Substitutions in a minibinder against a nuclear transport factor 2 family protein

The target was a nuclear transport factor 2 family protein from Alphaproteobacteria.

Target sequence: MLETRDIVDIQQLEAFCHHAVDHEDQSLLHLAFTEDARFDGRLCGGPLCEGLDAIIDFFALGKPPHPPAHHMTNCWVYEDGDTVRVKMKWMVPDPESGRMYGGVNDDIVVRTEDGWRIQERIATAKYPGMLGGGEATAEG

Starting binder sequence: SEGDVPGETPEETEARYQQNLELLAQYTANLKKFLADIANGVEPEGFTREYLEAQAAWLKRRIAKLKRIIKAMQ

The two are predicted to dock like this:
């Protein structure tokens, strides 16, 4: 059962996580995710990352490139049975066009001895293929 | 062994090896920066000394693991 302080702490975790993703050193994400976390980026054109090391490595490699400035809004923390879930929207400017694009994260968060951490994130892009899809663009 | 991924093709293994070399270089550079900040008492972006020390410790462990993986893949 969540208290008001838990909701605030979880929202702070989510904000920190997006700062860490935008940081030059993505190892900061060890403060946001559990050791066994899953990051499922397949609905954003990225991979499925299993484990903290894979998540940090993915962001550190920058392949496909990540937008430099994530803006998180509409952060909704709620209980789904025994599971604490977070849903939020993220938006970024496309550096070439200047248009905003974005998506949704569906997170599961857990309390650890060091505070709240993300155990699972499913990222869904609003414009599929916008962040890259692993396929070469065919040119005729 | 620690460097093996079942079902991986030789091309995939070589790509993963090159990625691990790139990660090792990046994490080593990041660790040097954090250690310098700790030594100089710098708290960039509002990170406390405690956060900087946690970052450095994690990077040390990760670098050690990457070195073992890279050696096993050679």
């Amino acid at each position: 059962m969540l208290e008001t302080r838990d909701i605030v702490d979880i929202q702070q975790l989510e904000a920190f996580c997006h700062h860490a993703v935008d940081h030059e050193d993505q190892s900061l994400l060890h403060l946001a995710f559990t050791e066994d976390a899953r990051f499922d980026g397949r609905l954003c054109g990225g991979p499925l990352c299993e484990g903290l090391d894979a998540i940090i490595d993915f962001f550190a490699l920058g392949k496909p490139p990540h937008p430099p400035a994530h803006h998180m809004t509409n952060c909704w923390v709620y209980e789904d049975g025994d599971t604490v879930r977070v849903k939020m929207k993220w938006m970024v400017p496309d550096p070439e066009s200047g248009r905003m694009y974005g998506g949704v994260n569906d997170d599961i968060v857990v309390r650890t001895e060091d505070g709240w951490r993300i155990q699972e994130r499913i990222a869904t892009a609003k414009y599929p293929g916008m962040l890259g899809g692993g396929e070469a663009t065919a040119e005729g | 062994s620690e460097g093996d991924v079942p079902g991986e093709t030789p091309e995939e293994t070589e790509a993963r090896y090159q990625q691990n070399l790139e990660l090792l270089a990046q994490y080593t550079a990041n660790l040097k920066k954090f250690l310098a900040d700790i030594a100089n008492g710098v708290e960039p972006e509002g990170f406390t000394r405690e956060y900087l020390e946690a970052q450095a410790a994690w990077l040390k462990r990760r670098i050690a693991k990457l070195k073992r993986i890279i050696k096993a893949m050679q």

None of these binders was made or assayed, so every structure and outcome is computed rather than measured.

The first trial, W58H, was expected to give a weaker binder than the starting design. W58, on the binder's second helix, had rested against target residues S27, H30 and I56, and with histidine there the model could not place the binder reliably. The smaller, more polar ring probably could not cover the same surface as the indole. The starting design remained the template, meaning the best design so far and the basis for the next substitution.

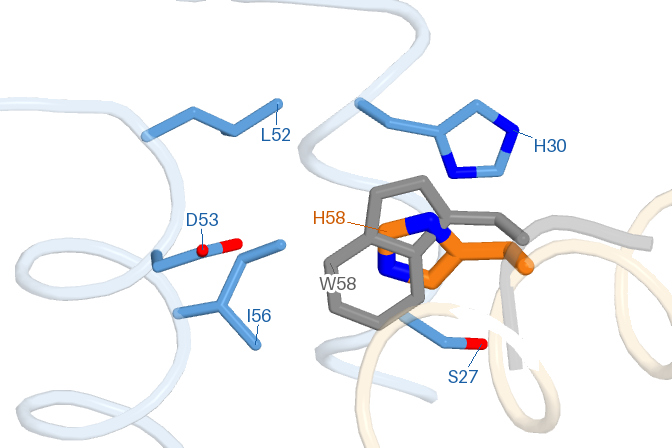
W58H beside target S27, H30, L52, D53 and I56, with the old side chain in gray, the new one in orange and target residues in blue. Only one of the repeated predictions is pictured each time, with dashes for its possible hydrogen bonds; the discussion ignores those that don't recur across predictions.

With Q19Y, predicted affinity decreased. The glutamine, on the binder's first helix, had leaned on target L61. A tyrosine might seem a reasonable partner for a leucine, but the variant had no dependable docked position, so poor accommodation of the rigid ring was only a possible explanation.

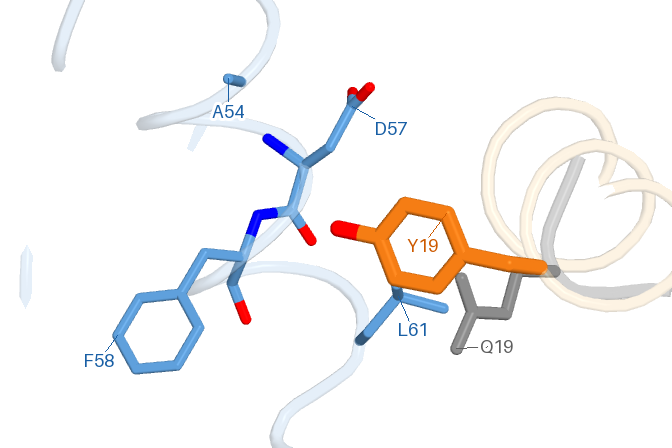
Q19Y laid onto the template's pose, near target A54, D57, F58 and L61.

L23Y, one turn along the same helix, was expected to hurt. The binder's leucine had fitted against target D57 and L61, whereas the tyrosine variant left the arrangement of the complex uncertain. The space beside those residues may have been too tight for a long aromatic side chain.

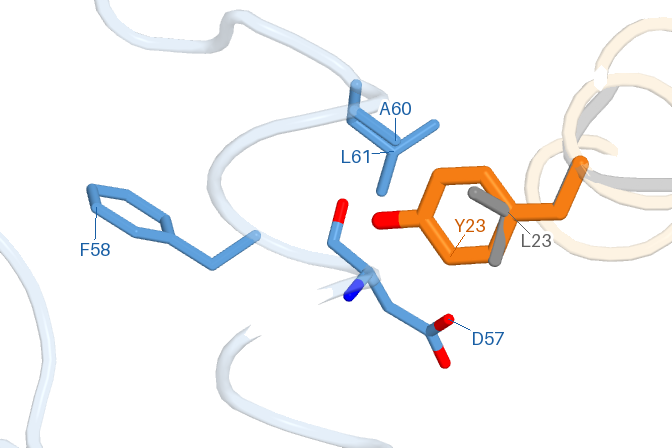
L23Y superposed on the template's pose, with target D57, F58, A60 and L61.

Y51I, on the second helix, increased predicted affinity greatly. The tyrosine had lain against target L31, while the isoleucine only grazed target L28. Elsewhere, binder Q26 settled against target A60. These small contact changes hardly explained so large a gain, although removing a bulky ring may have let the helices seat better. The Y51I variant became the template.

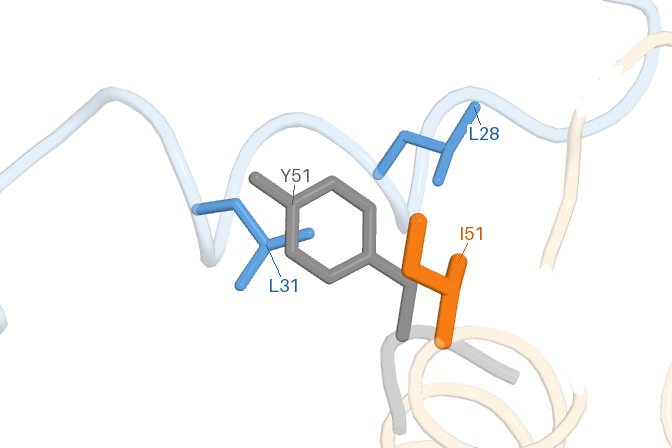
Y51I with target L28 and L31.

L59Q made the design much less likely to bind, by the model. The leucine, on the second helix, had merely brushed target D25 and S27 in the new template, yet with glutamine no convincing complex emerged. Such light contacts did not account for the drop; perhaps a long polar side chain was difficult to house there.

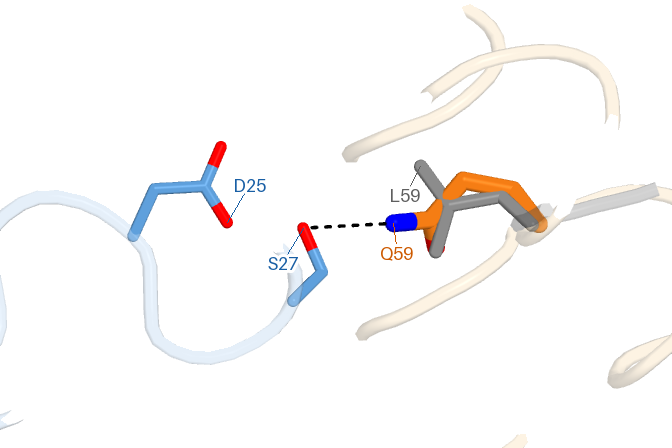
L59Q next to target D25 and S27.

L23Y was then tried on the template carrying I51, and it was expected to be a far weaker binder. The leucine's fit against target D57 and L61 again gave way to an uncertain binding mode. Seeing this in both backgrounds suggested a local problem with tyrosine that the change at binder position 51 could not offset.

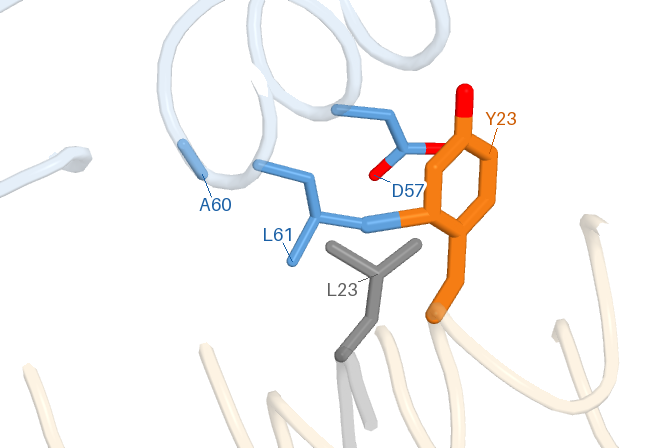
L23Y among target D57, A60 and L61.

Q19R lowered predicted affinity sharply. The binder's glutamine had still been touching target L61, and the arginine variant could not be docked with any certainty. Since tyrosine and arginine differ chemically but are both larger than glutamine, limited room was a plausible common cause.

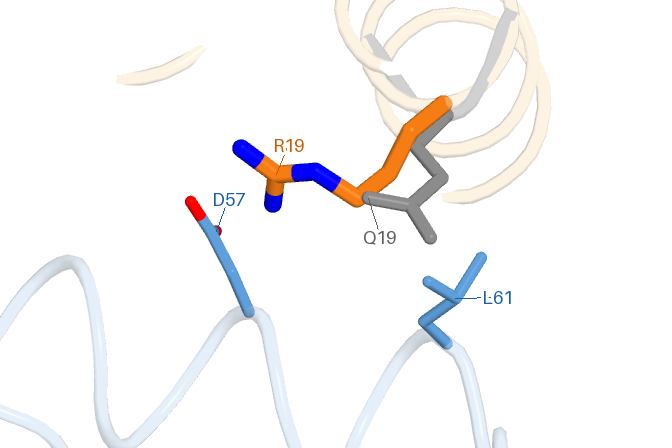
Q19R alongside target D57 and L61.

The next trial, L23A, was expected to hurt binding. Alanine scarcely reached target D57 and L61, which the leucine had covered. Its neighbors changed too: binder Q19 came away from target L61, while binder Q26 moved onto that leucine and lost both its packing and its backbone hydrogen bond with target A60. Taken with the tyrosine results, this suggested that a medium-sized aliphatic side chain filled the space and kept the first helix in position.

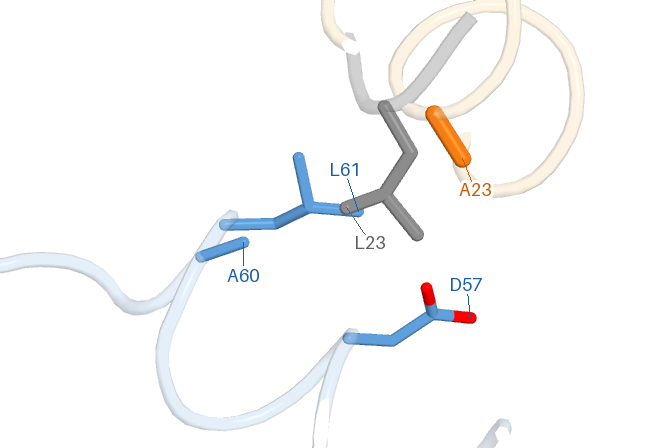
L23A with target D57, A60 and L61.

For R62G, the model gave a much lower likelihood of binding. The arginine had reached from the second helix to lie along target D53 and form salt bridges with both D53 and D57. The glycine variant had no well-defined place on the target. Losing the positive charge at this acidic patch was the likely cause, and glycine may also have loosened the helix.

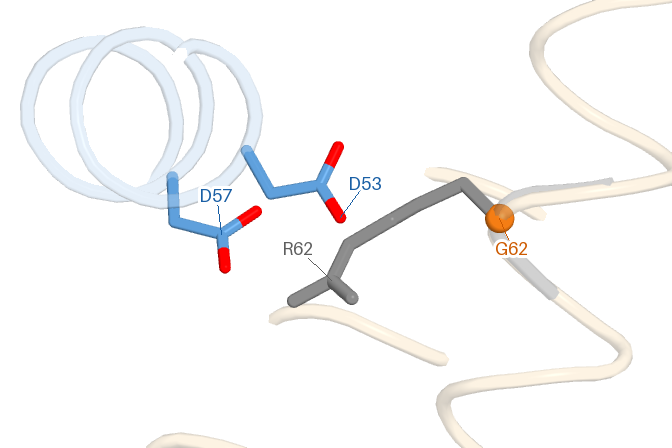
R62G laid onto the template's pose, facing target D53 and D57.

L59S left predicted affinity essentially unchanged, and the template kept its leucine. Serine made no lasting contact with the target, so the leucine's light touch on target D25 and S27 appeared dispensable. This also put the glutamine result in context: a small polar residue was tolerated, which pointed to glutamine's length or shape more than to polarity alone.

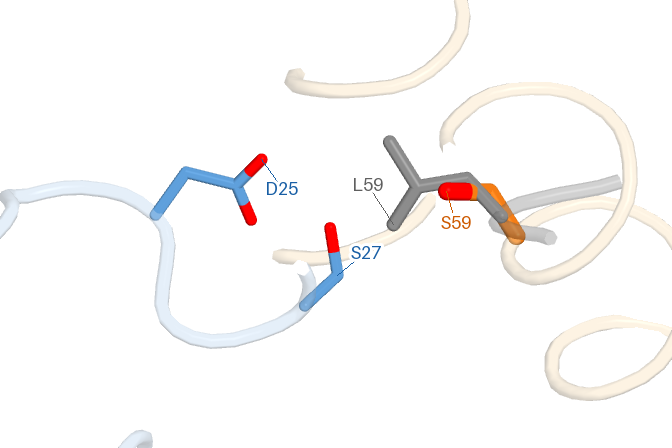
L59S near target D25 and S27.

With E22R, on the first helix, the design was expected to be a weaker binder. The glutamate had rested against target L61 and formed a salt bridge with target K63, whereas the arginine only skimmed that leucine. Reversing the charge removed the salt bridge and may have added repulsion from the lysine, which would plausibly explain the decrease.

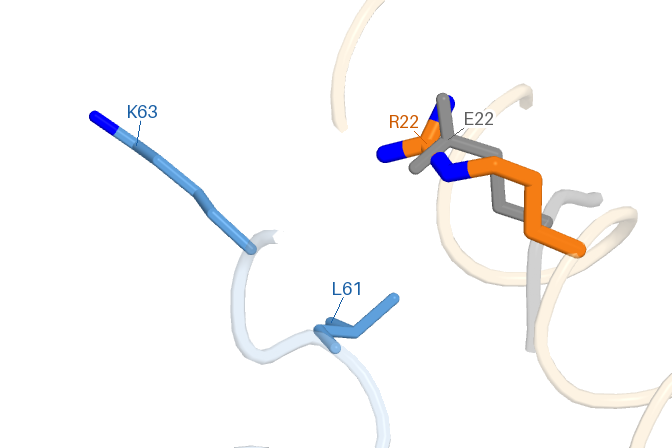
E22R near target L61 and K63.

Q55N, on the second helix, was expected to help. Like the glutamine, the asparagine hydrogen bonded to target D25, S27 and H30 and sat against target L28. The differences lay nearby, where binder F34 now met target L28 and binder L59 pressed more firmly on target S27. Keeping the amide while removing a methylene may have drawn the surfaces closer. N55 joined I51 in the template.

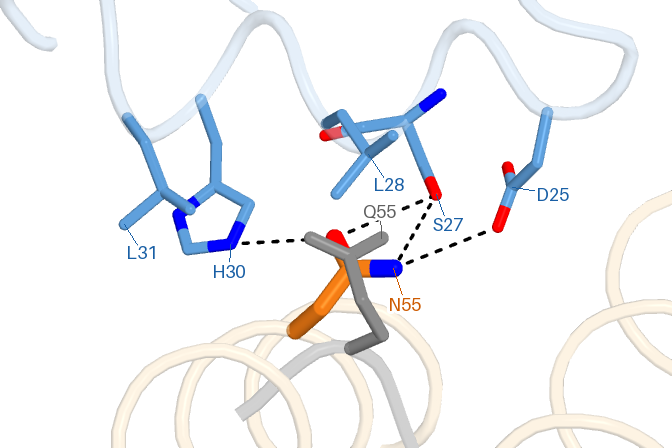
Q55N among target D25, S27, L28, H30 and L31.

Substituting Q26I on the first helix increased predicted affinity. The glutamine had lain against target A60 and hydrogen bonded to its backbone. Isoleucine kept the packing without that bond, and binder Y27 gained a hydrogen bond to the backbone of target D57. A nonpolar side chain probably suited the alanine's surface better, since it costs less to remove from water than an amide. I26 was carried forward.

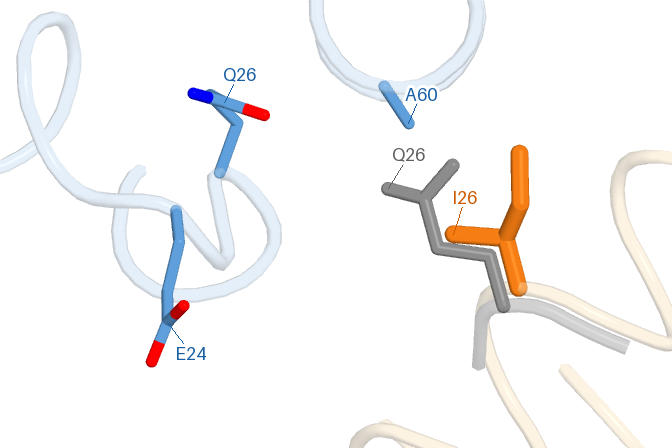
Q26I with target E24, Q26 and A60.

With F34R, also on the first helix, the design was expected to be a stronger binder. The phenylalanine had rested on target D25 and L28, whereas the arginine formed a salt bridge with target D25 and a hydrogen bond to target H23. In the binder's loop, E45 came against target H23 and F47 against target H19. Binder N55 now leaned on target H30 but gave up its hydrogen bonds to target D25, H30 and the L28 backbone. Giving the aspartate a charged partner apparently outweighed those losses, and R34 entered the template.

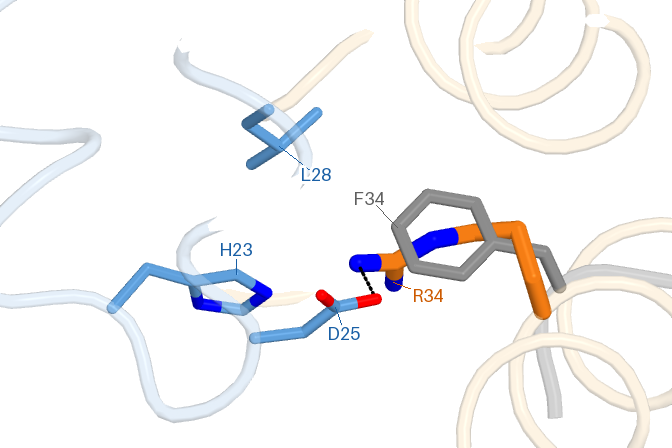
F34R facing target H23, D25 and L28.

E22Y was less likely to bind than that template, by the model. Tyrosine preserved the glutamate's contact with target L61 but could not replace its salt bridge to target K63. Further along the helix, binder I26 left target A60, binder K33 lost a salt bridge to target E24, and binder R34 lost its hydrogen bond to target H23. Packing alone seemed a poor replacement for the charge pair.

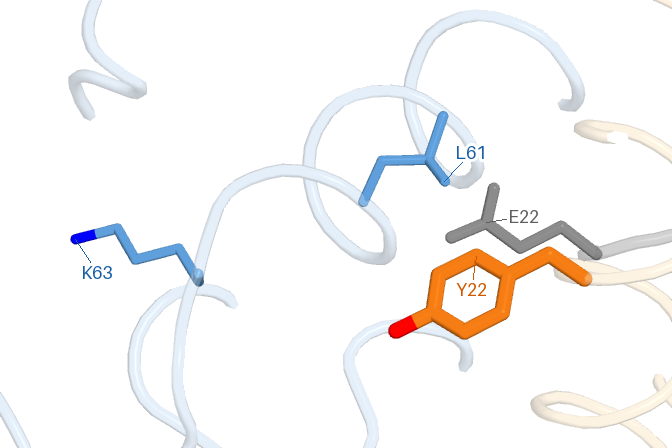
E22Y beside target L61 and K63.

E22W brought a large decrease in predicted affinity. Tryptophan held neither target L61 nor K63 and found no other stable partner. The links from binder K33 to target E24 and from binder R34 to target H23 disappeared again. Every replacement at this position had removed the negative charge, and the indole's bulk perhaps added to the cost.

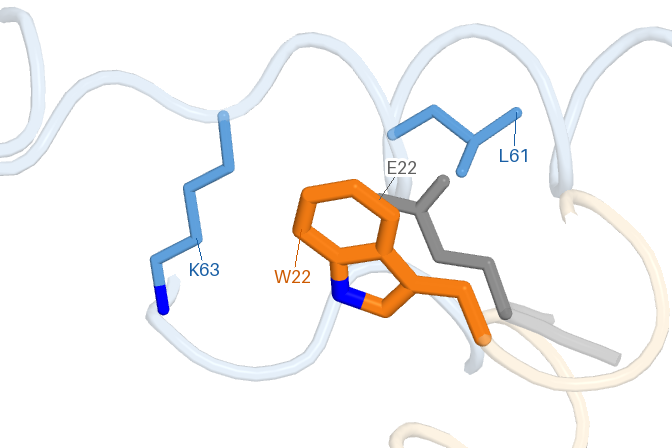
E22W with target L61 and K63.

E45T, in the loop between the helices, was expected to weaken binding. The glutamate had lain against target H23 and hydrogen bonded to it, while threonine made no persistent contact. Binder R34 also lost its bond to that histidine, binder K33 its salt bridge to target E24, and binder F47 its contact with target H19. Threonine was probably too short to hold this edge of the interface together.

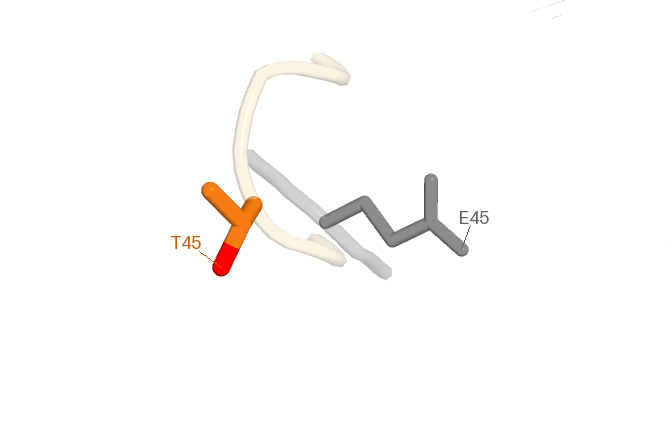
E45T with the old binder laid onto the new pose and no target residue close enough to be drawn.

The best design overall was Q26I+F34R+Y51I+Q55N. It was expected to be a far stronger binder than the starting design, and its interface was modelled with confidence.

Its sequence: SEGDVPGETPEETEARYQQNLELLAIYTANLKKRLADIANGVEPEGFTREILEANAAWLKRRIAKLKRIIKAMQ

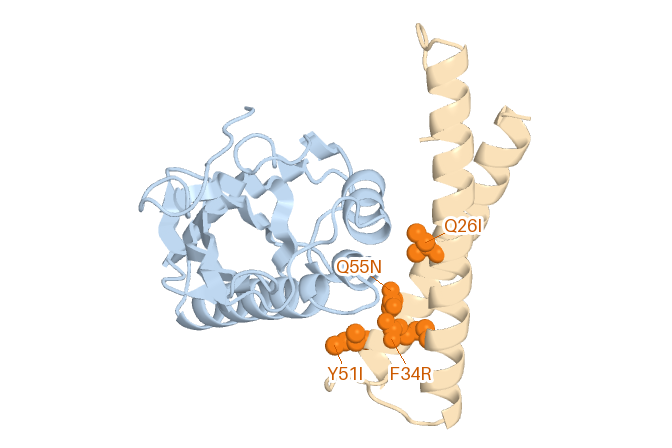
The whole final complex, with the target in pale blue, the binder in pale orange and the side chains of Q26I+F34R+Y51I+Q55N as orange spheres.

The predictions favored a binder that met this target's charges with opposite ones: binder R62 at target D53 and D57, binder R34 at target D25, and binder E22 at target K63. Binder K65 and K33 added salt bridges to target D53 and E24, respectively, though neither was varied. Among the polar contacts, the model preferred glutamate at binder position 45 for target H23 and the shorter amide at position 55 for target S27.

For packing, the predictions favored closely matched sizes. The patch around target A60 and L61 suited aliphatic residues at binder positions 23 and 26, with glutamine at 19. The surface at target S27, H30 and I56 suited the broad ring of binder W58, and binder I51 ended up against target F16 and L31. Binder Y27, N30 and F47 also lined the interface, but their alternatives went unexplored. The changes to avoid, by the model, were larger residues at binder positions 19 and 23, smaller ones at 23, 45 and 58, glutamine at 59, and any loss of the charge pairs at 22 and 62.